Antibody variants against the Pyrococcus horikoshii protein PH1700

The site considered here on the UPF0292 protein PH1700 posed a mixed chemical problem. Its helices displayed aromatic and aliphatic side chains among charges of both signs, while neighboring loops exposed polar backbone. An antibody had to cover the greasy surfaces without stranding polar groups away from water.

Target sequence: MYLENYKRFEAIIDKLREFEGAIIVEGARDEASLRKLGVRAEIIKLSRLPLPEVALIASEYDEVMILTDLDRKGEELARKLAWYLEGYGCKVDTETRRELKMIAKKDIKGIEDLYSLYLRVSLRFWPPEEGI

Starting antibody Fv: VH: EVQLVQSGAEVKKPGSSVKVSCKASGGTFSNHVISWVRQAPGQGLEWMGVILPIVGRINYAQKFQGRVTITADESTSTAYMELSSLRSEDTAVYYCARMSLKDAKFDYWGQGTLVTVSS VL: NFMLTQPHSVSESPGKTVTISCTRSSGSIGDRLVQWYQQRPGSAPTTVIYEDSKRPSGVPDRFSGSIDSSSNSASLTISGLKTEDEADYYCQSLNPGENAMVFGGGTKLTVL

Co-folded model of the target and the binder:
């Protein structure tokens, strides 16, 4: 990962930590990864409910971020969820997942690996205070 | 089978208000996602807004913001759309439609309610 | 903010195939799902295609939907045309800038 992408990656992590709406992820491992990163937003897992019902639950929040896996299946899930949520009147963040896909697609398949990528990338650029 | 039954046709004067009802029968009404869509004579479909009663969310099309009020009464399984400050261009058939929570298609439509605005 | 543009009318003979286009004016057609509705005269609309290409139960498989990124459009294709297919057809998507459902202007299908 090049220095420019590292700065974009850090900006994404900071955005996640400051996000106050709801975040939709595919599963519990994604949630665990985000919690290790210090994300405090409500996290909604796709589990067994139909997607429009998951979106209905998430629509309790005015702003919803979609962080499904970075593969084609995850992209299709994100398209559907965005459609439902926007139809419900939510502000939907699809940009964060798109940015992660552009800068980290070769490094990770999904959000469950995000914390370990953060540790590896932080060590590679070796600034003494960035890991704290 | 679920049916959406709307109130009857209305003739209104400019400047007045109309309230159209949409009653669900023959099924479960809880967790309904109800949209309102209108169609002026000889013209296309126009979305007005949506109500999600269980989460208390309402979303209005910008064009109707300030003139439309959408409500629901779960005890009677009825949604309502009220349009105020009526003008002749508000003459249309008004439809309610339910969005499926399984796959987000509009699986049930009301029969439509003709509202005529004339002096 | 975008518009969905459909031809005003199309016509074709029974047994033939017709395609109705739905072109998005800005942004990508693939960004949001596209759905299609049939409306016969004097009746409420009914869904014939949802989530780009899926058919509700009871809609014949001669109805199909597709997305074409190169022309930035969606298409409804009806093969084996029957006289009962004569109706108005609307495409629909969602405008995230306004959090609003957007309908195309509609296409009148005549079966001659």
């Amino acid at each position: 990962m090049y220095l420019e992408n590292y700065k974009r990656f850090e900006a994404i992590i900071d955005k996640l930590r400051e996000f106050e709406g709801a975040i939709i992820v595919e599963g519990a491992r994604d949630e665990a990864s985000l919690r290790k990163l210090g994300v405090r937003a409500e996290i909604i897992k796709l589990s067994r409910l139909p997607l429009p019902e998951v979106a209905l639950i998430a629509s309790e929040y005015d702003e919803v971020m979609i962080l499904t896996d970075l593969d084609r299946k995850g992209e299709e899930l994100a398209r559907k969820l965005a459609w439902y949520l926007e139809g419900y009147g939510c502000k939907v963040d699809t940009e964060t997942r798109r940015e992660l896909k552009m800068i980290a697609k070769k490094d990770i398949k999904g959000i469950e690996d995000l914390y370990s990528l953060y540790l590896r990338v932080s060590l590679r650029f070796w600034p003494p205070e960035e890991g704290i | 089978e679920v049916q959406l039954v709307q109130s009857g046709a209305e003739v209104k004067k400019p400047g007045s208000s109309v309230k159209v009802s949409c009653k669900a029968s023959g099924g479960t009404f809880s967790n309904h996602v109800i949209s309102w869509v209108r169609q002026a004579p000889g013209q296309g479909l126009e979305w007005m807004g949506v109500i999600l009663p269980i989460v208390g969310r309402i979303n209005y099309a910008q064009k109707f913001q300030g003139r439309v009020t959408i409500t629901a009464d779960e005890s009677t399984s009825t949604a309502y759309m009220e349009l105020s400050s009526l003008r002749s261009e508000d003459t249309a058939v008004y439809y309610c439609a339910r969005m499926s929570l399984k796959d987000a298609k509009f699986d049930y439509w009301g029969q439509g309610t003709l509202v005529t605005v004339s002096s | 903010n975008f518009m969905l543009t459909q031809p005003h009318s199309v016509s074709e003979s029974p047994g033939k195939t017709v395609t109705i286009s739905c072109t998005r004016s800005s942004g990508s057609i693939g960004d949001r799902l596209v759905q299609w509705y049939q409306q016969r005269p004097g009746s409420a609309p009914t869904t014939v295609i949802y989530e780009d290409s899926k058919r509700p139960s009871g809609v014949p498989d001669r109805f199909s939907g597709s997305i074409d990124s190169s022309s930035n459009s969606a298409s409804l294709t009806i093969s084996g045309l029957k006289t009962e297919d004569e109706a108005d057809y609307y495409c629909q998507s969602l405008n995230p800038g306004e959090n609003a459902m957007v309908f195309g202007g509609g296409t009148k299908l005549t079966v001659l």

All structures were modelled, and every effect on binding came from a computed assessment of the interface rather than an experiment. Numbering is sequential along each chain and follows no antibody scheme. Antibody residues are marked VH or VL, and unmarked residues belong to the target. Each variant was compared with the working design, the best so far, beginning with the starting Fv.

The first variant combined VH Lys102Tyr with VL Lys54Tyr. The VH lysine, in CDR-H3, had grazed the target's Pro50 and Pro52, while the VL lysine, in CDR-L2, sat near the like charge of Lys80. Computed binding fell sharply. The model could not place the variant reliably, so the contacts did not explain why removing an apparent repulsion failed to help.

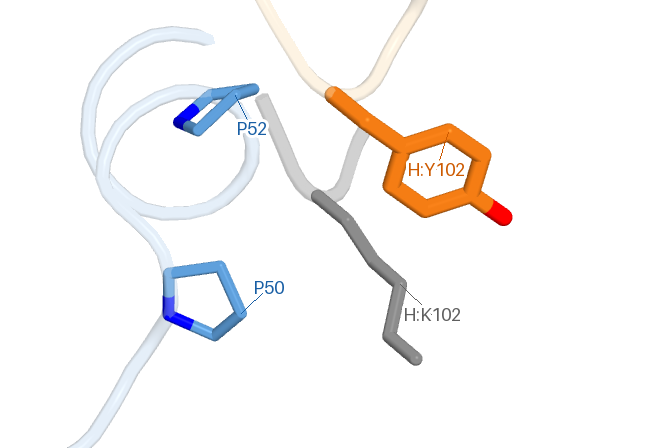
VH Lys102Tyr is shown beside Pro50 and Pro52, with the old side chain gray, the new one orange and target residues blue. Dashes in these pictures mark polar contacts in a single prediction; the discussion ignores those that don't recur across predictions.

VL Arg32Tyr and VL Leu33Ala altered neighbors in CDR-L1. The arginine had rested against Trp83 and formed a salt bridge with Glu86; the leucine had touched Lys80 and Trp83, with a backbone hydrogen bond to the latter. This variant was predicted to bind far worse. No dependable pose emerged, but losing a charge pair and nonpolar cover together was a plausible cause.

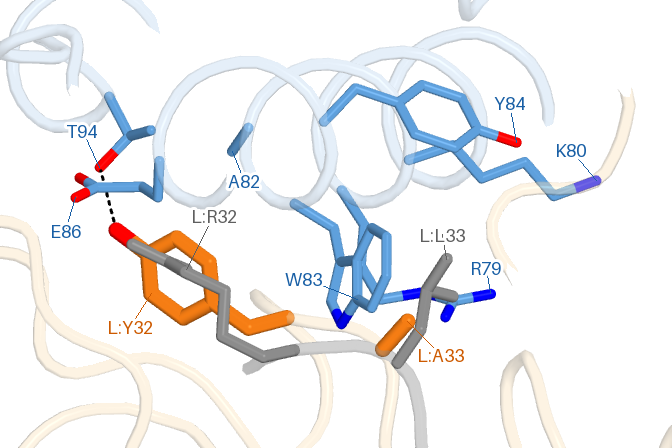
VL Arg32Tyr and VL Leu33Ala are shown with Lys80, Trp83 and Glu86.

Next came VH Ile54Pro with VL Asp52Gly. The CDR-H2 isoleucine had leaned on Leu56, and the CDR-L2 aspartate had paired with Arg79. By the model, the variant was much less likely to bind, and its placement was uncertain. Proline restricts a backbone and glycine loosens it, so altered loop shapes may have compounded the loss of the acidic group.

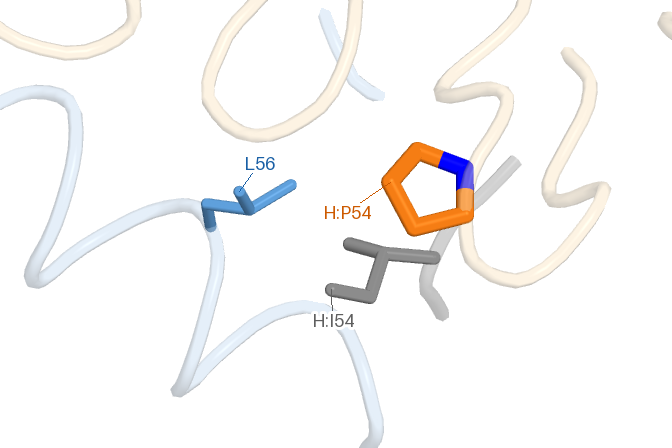
VH Ile54Pro is overlaid on the working design's pose near Leu56.

VH Arg57Phe was paired with VH Ala104Arg. The CDR-H2 arginine had hydrogen-bonded to the backbone of Ser59, Tyr61 and Gly89, lain against Ser59 and Tyr88, and formed a salt bridge with Asp62. The CDR-H3 alanine had nestled against Pro52, Trp83 and Tyr84. The pair was predicted to impair binding severely, and gave no trustworthy structure. Phenylalanine cannot supply those polar bonds, and arginine may have crowded the alanine's niche.

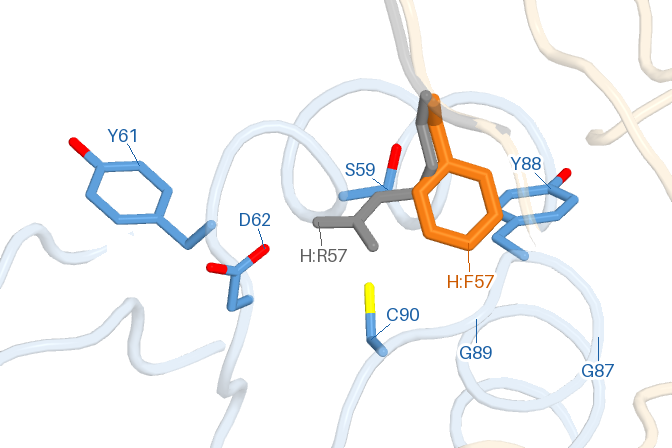
VH Arg57Phe is superimposed on the working design's pose near Ser59, Tyr61, Asp62 and Gly89.

VH Arg57Ile and VL Arg32Tyr replaced the arginines that had paired with Asp62 and Glu86, respectively. Computed binding went down. The complex could not be modelled with confidence, although removing positive partners for both target acids offered a reasonable explanation.

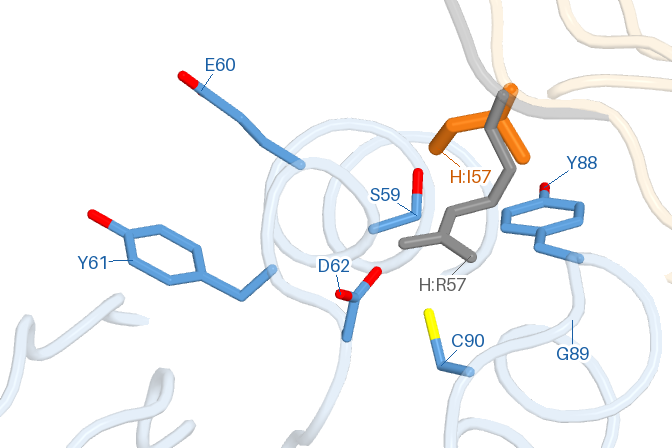
VH Arg57Ile is overlaid on the working design's pose beside Ser59, Asp62 and Tyr88.

Another variant joined VH Arg57His to VL Leu94Phe. The arginine had engaged Asp62 and the nearby backbone, while the CDR-L3 leucine had touched Trp83, Glu86 and Gly87. The variant was predicted to bind far better and became the working design. The histidine hydrogen-bonded to the backbone of Tyr88, and the phenylalanine lay against Glu86. Elsewhere, VH Phe106 reached Trp83, VH Lys102 gained a backbone hydrogen bond to Tyr84, and VL Arg32 bonded to Thr94, while some packing on Leu56 disappeared. The interface may have settled more favorably around the aromatic residues, but neither mutation could be credited alone.

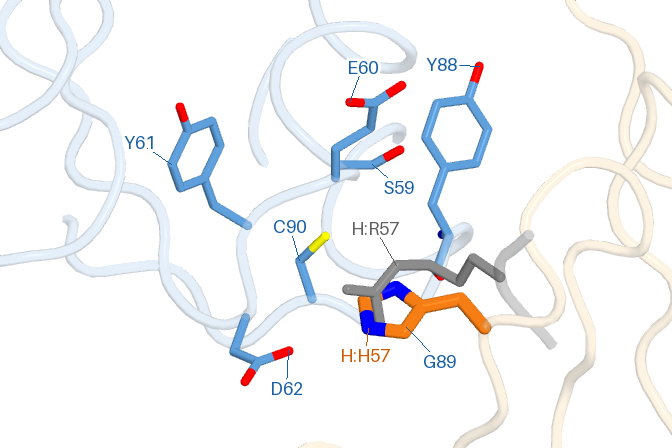
VH Arg57His is shown with Ser59, Asp62, Tyr88 and Gly89.

On this background, VH Asp103Met accompanied VL Arg32Tyr. The CDR-H3 aspartate had only brushed Trp83 and Tyr84. The arginine had touched Ala82, paired with Glu86 and bonded to Thr94, with a backbone hydrogen bond to Arg79 as well. Predicted binding dropped steeply, leaving no reliable pose. Loss of the arginine's polar network was a possible cause, though the methionine could also have contributed.

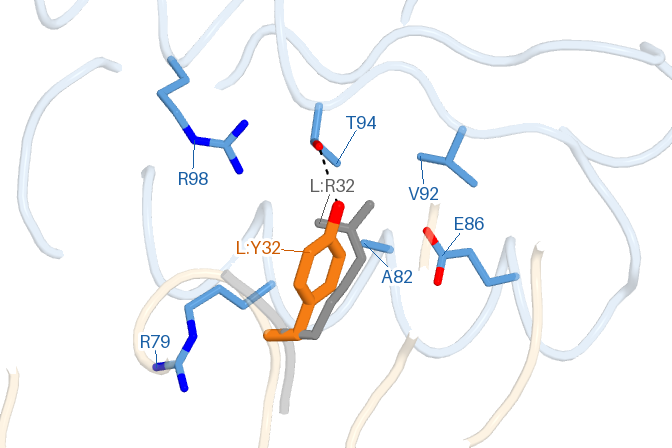
VL Arg32Tyr is shown among Arg79, Ala82, Glu86 and Thr94.

VH Met99Val and VH Asp103Tyr both lay in CDR-H3. The methionine had stretched across Trp83, Tyr84 and Gly87, whereas the aspartate had skirted the two aromatic residues. The model rated this variant much less likely to bind. Valine reached only Trp83, tyrosine remained marginal, and VL Gln35 lost contact with Trp83. The short, branched valine probably covered this surface less well than flexible methionine.

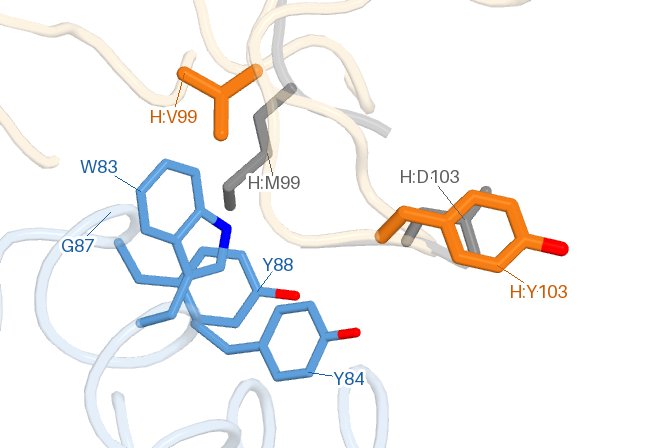
VH Met99Val and VH Asp103Tyr are shown with Trp83, Tyr84, Gly87 and Tyr88.

In the same loop, VH Leu101Arg and VH Ala104Ile changed residues that had touched Tyr88 and Trp83, respectively. Computed binding went down a long way. The arginine hardly met the target, while the isoleucine contacted Trp83 and Tyr84 and made a backbone hydrogen bond to Trp83. However, VH Phe106 left Trp83 and VL Glu51 lost its salt bridge with Lys80, suggesting that added bulk had displaced neighboring contacts.

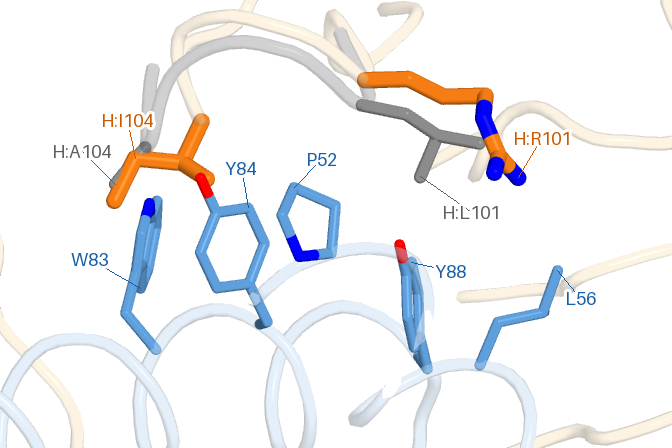
VH Leu101Arg and VH Ala104Ile are shown near Leu56, Trp83, Tyr84 and Tyr88.

VH His57Arg was then tried with VL Pro96Ser. The histidine had bonded to the backbone of Tyr88, and the CDR-L3 proline had scarcely reached Glu86. Together they were predicted to improve binding, and both entered the working design. The restored arginine paired with Asp62, bonded to the backbone of Ser59, Tyr88 and Gly89, and touched Cys90; the serine stayed peripheral. The arginine's reach and charge offered a likely explanation, although an effect of serine on its loop could not be excluded.

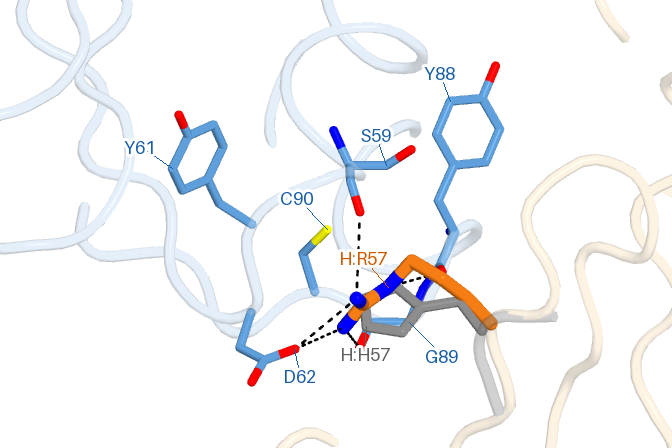
VH His57Arg is shown with Ser59, Asp62, Tyr88, Gly89 and Cys90.

VH Arg57Glu, made alone, reversed the charge facing Asp62 and those backbone groups. The variant was predicted to bind much worse. Its pose was unresolved, but glutamate would be expected to repel Asp62 and could not donate hydrogen bonds to backbone carbonyls.

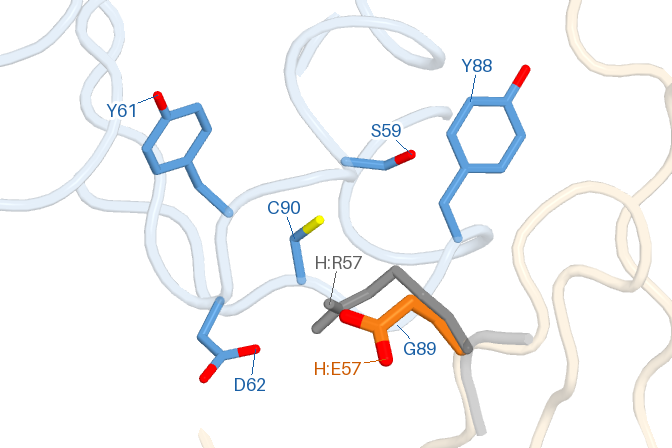
VH Arg57Glu is laid over the working design's pose near Ser59, Asp62 and Gly89.

VH Phe106Leu exchanged a CDR-H3 ring that had rested on Trp83 for a smaller aliphatic group. Computed binding was essentially unchanged, and the working design kept phenylalanine. The leucine only skimmed Trp83 and VL Met101 lost its contact there, but VL Phe94 now met Trp83 and Gly87, perhaps compensating.

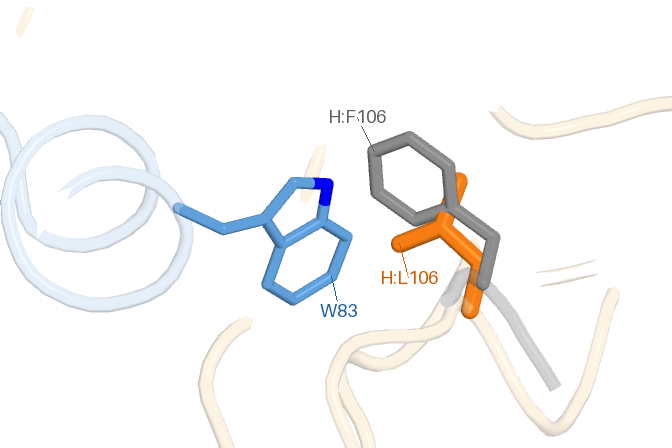
VH Phe106Leu is shown beside Trp83.

VH Asp103Asn came with VH Ala104Ile. By this stage the aspartate made a backbone hydrogen bond to Tyr84, and the alanine sat against Trp83. By the model, the variant was less likely to bind. The asparagine lacked that bond, while the isoleucine touched Lys80, Trp83 and Tyr84, and VH Arg57 rearranged its backbone bonds. The extra packing may have come at the cost of the loop's fit.

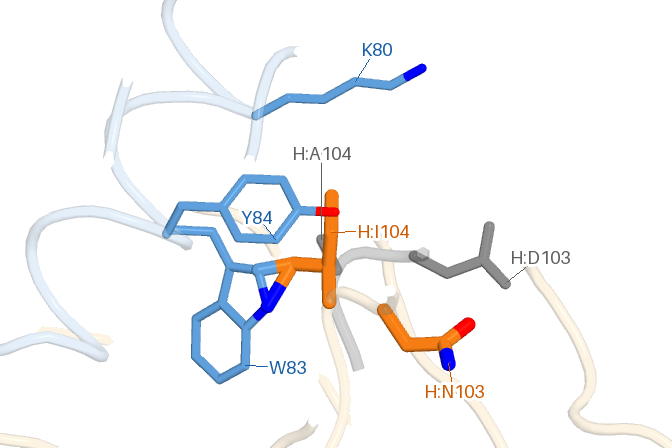
VH Asp103Asn and VH Ala104Ile are shown with Lys80, Trp83 and Tyr84.

VH Arg57Lys and VL Arg32Ser altered the polar networks around Asp62 and around Glu86 and Thr94, respectively. A large fall in computed binding followed. Lysine kept only a hydrogen bond to the backbone of Ser59, and serine only the backbone bond to Arg79. Both salt bridges vanished, so retaining a positive charge in CDR-H2 apparently did not reproduce the geometry of arginine's broad guanidinium group, at least in this pairing.

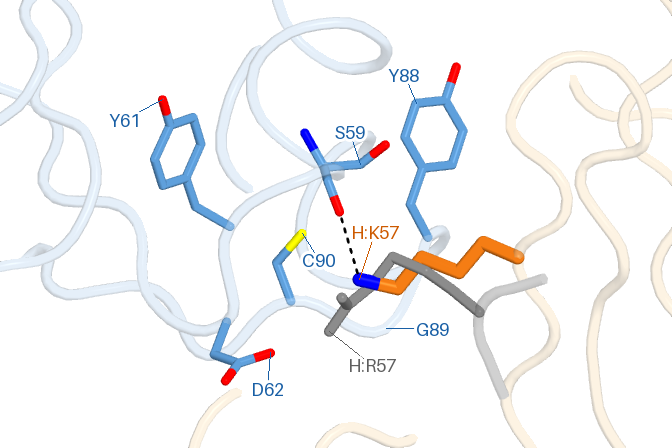
VH Arg57Lys is shown with Ser59, Asp62 and Tyr88.

VH Val33Ala trimmed a CDR-H1 side chain that had touched Tyr88. The mutation was predicted to improve binding and was carried forward. Alanine still met Tyr88, VH Leu52 gained contact with Leu56, and VH Val55 reached Glu60. VH Arg57 traded its backbone bonds with Tyr88 and Gly89 for a bond with Tyr61. The smaller residue probably allowed the adjacent CDR-H2 to settle closer.

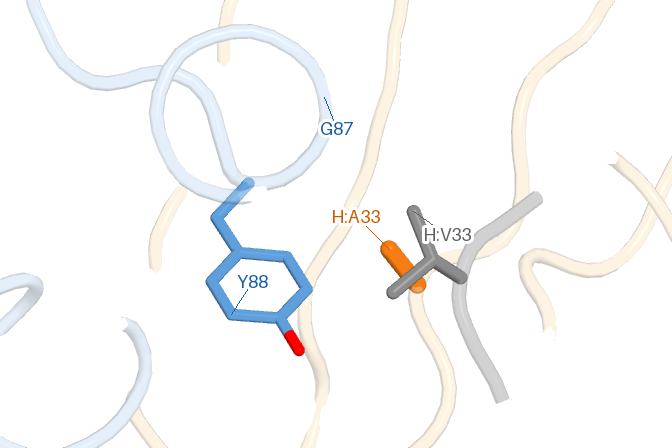
VH Val33Ala is shown beside Gly87 and Tyr88.

VL Leu33Arg was combined with VL Glu51Tyr. The leucine had lain across Arg79, Lys80 and Trp83, and the CDR-L2 glutamate had paired with Lys80. The variant was predicted to bind far worse, with no convincing arrangement of the complex. Adding a positive charge while removing a negative one beside two basic target residues was probably unfavorable.

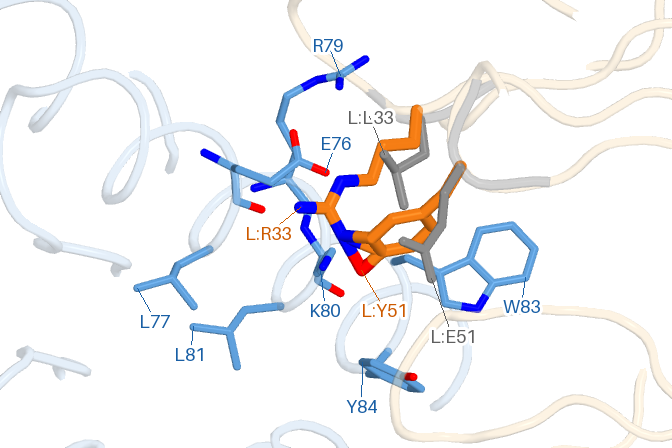
VL Leu33Arg and VL Glu51Tyr are overlaid on the working design's pose near Arg79, Lys80 and Trp83.

The best design overall carried VH Val33Ala, VL Leu94Phe and VL Pro96Ser, with VH Arg57 restored. Its interface was modelled confidently, and it was predicted to bind far better than the starting Fv.

Final antibody Fv: VH: EVQLVQSGAEVKKPGSSVKVSCKASGGTFSNHAISWVRQAPGQGLEWMGVILPIVGRINYAQKFQGRVTITADESTSTAYMELSSLRSEDTAVYYCARMSLKDAKFDYWGQGTLVTVSS VL: NFMLTQPHSVSESPGKTVTISCTRSSGSIGDRLVQWYQQRPGSAPTTVIYEDSKRPSGVPDRFSGSIDSSSNSASLTISGLKTEDEADYYCQSFNSGENAMVFGGGTKLTVL

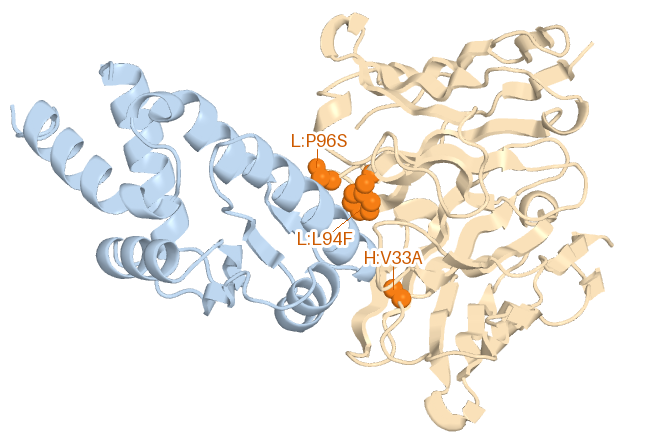
The final complex is shown with the target pale blue, the antibody pale orange and side chains that differ from the start as orange spheres.

Taken together, the predictions favored a nonpolar center flanked by matched charges. VH Met99, VH Ala104 and VL Leu33 covered the region around Trp83 and Tyr84, and phenylalanine or leucine served about equally at VH position 106. Small residues suited the close approaches: alanine outperformed valine at VH position 33, facing Tyr88, and every pair that enlarged VH Ala104 lowered computed binding. VL Phe94 and VL Ser96 belonged to favorable pairs, although neither was tested alone.

Around that center, the predictions favored VH Arg57 against Asp62 and the exposed backbone, VL Arg32 against Glu86 and Thr94, and the acidic VL Glu51 and VL Asp52 against Lys80 and Arg79. The clearest thing to avoid was a negative charge at VH position 57. Paired mutations also argued, less directly, against stripping the VL salt bridges, shortening VH Met99 or placing more positive charge beside Arg79 and Lys80.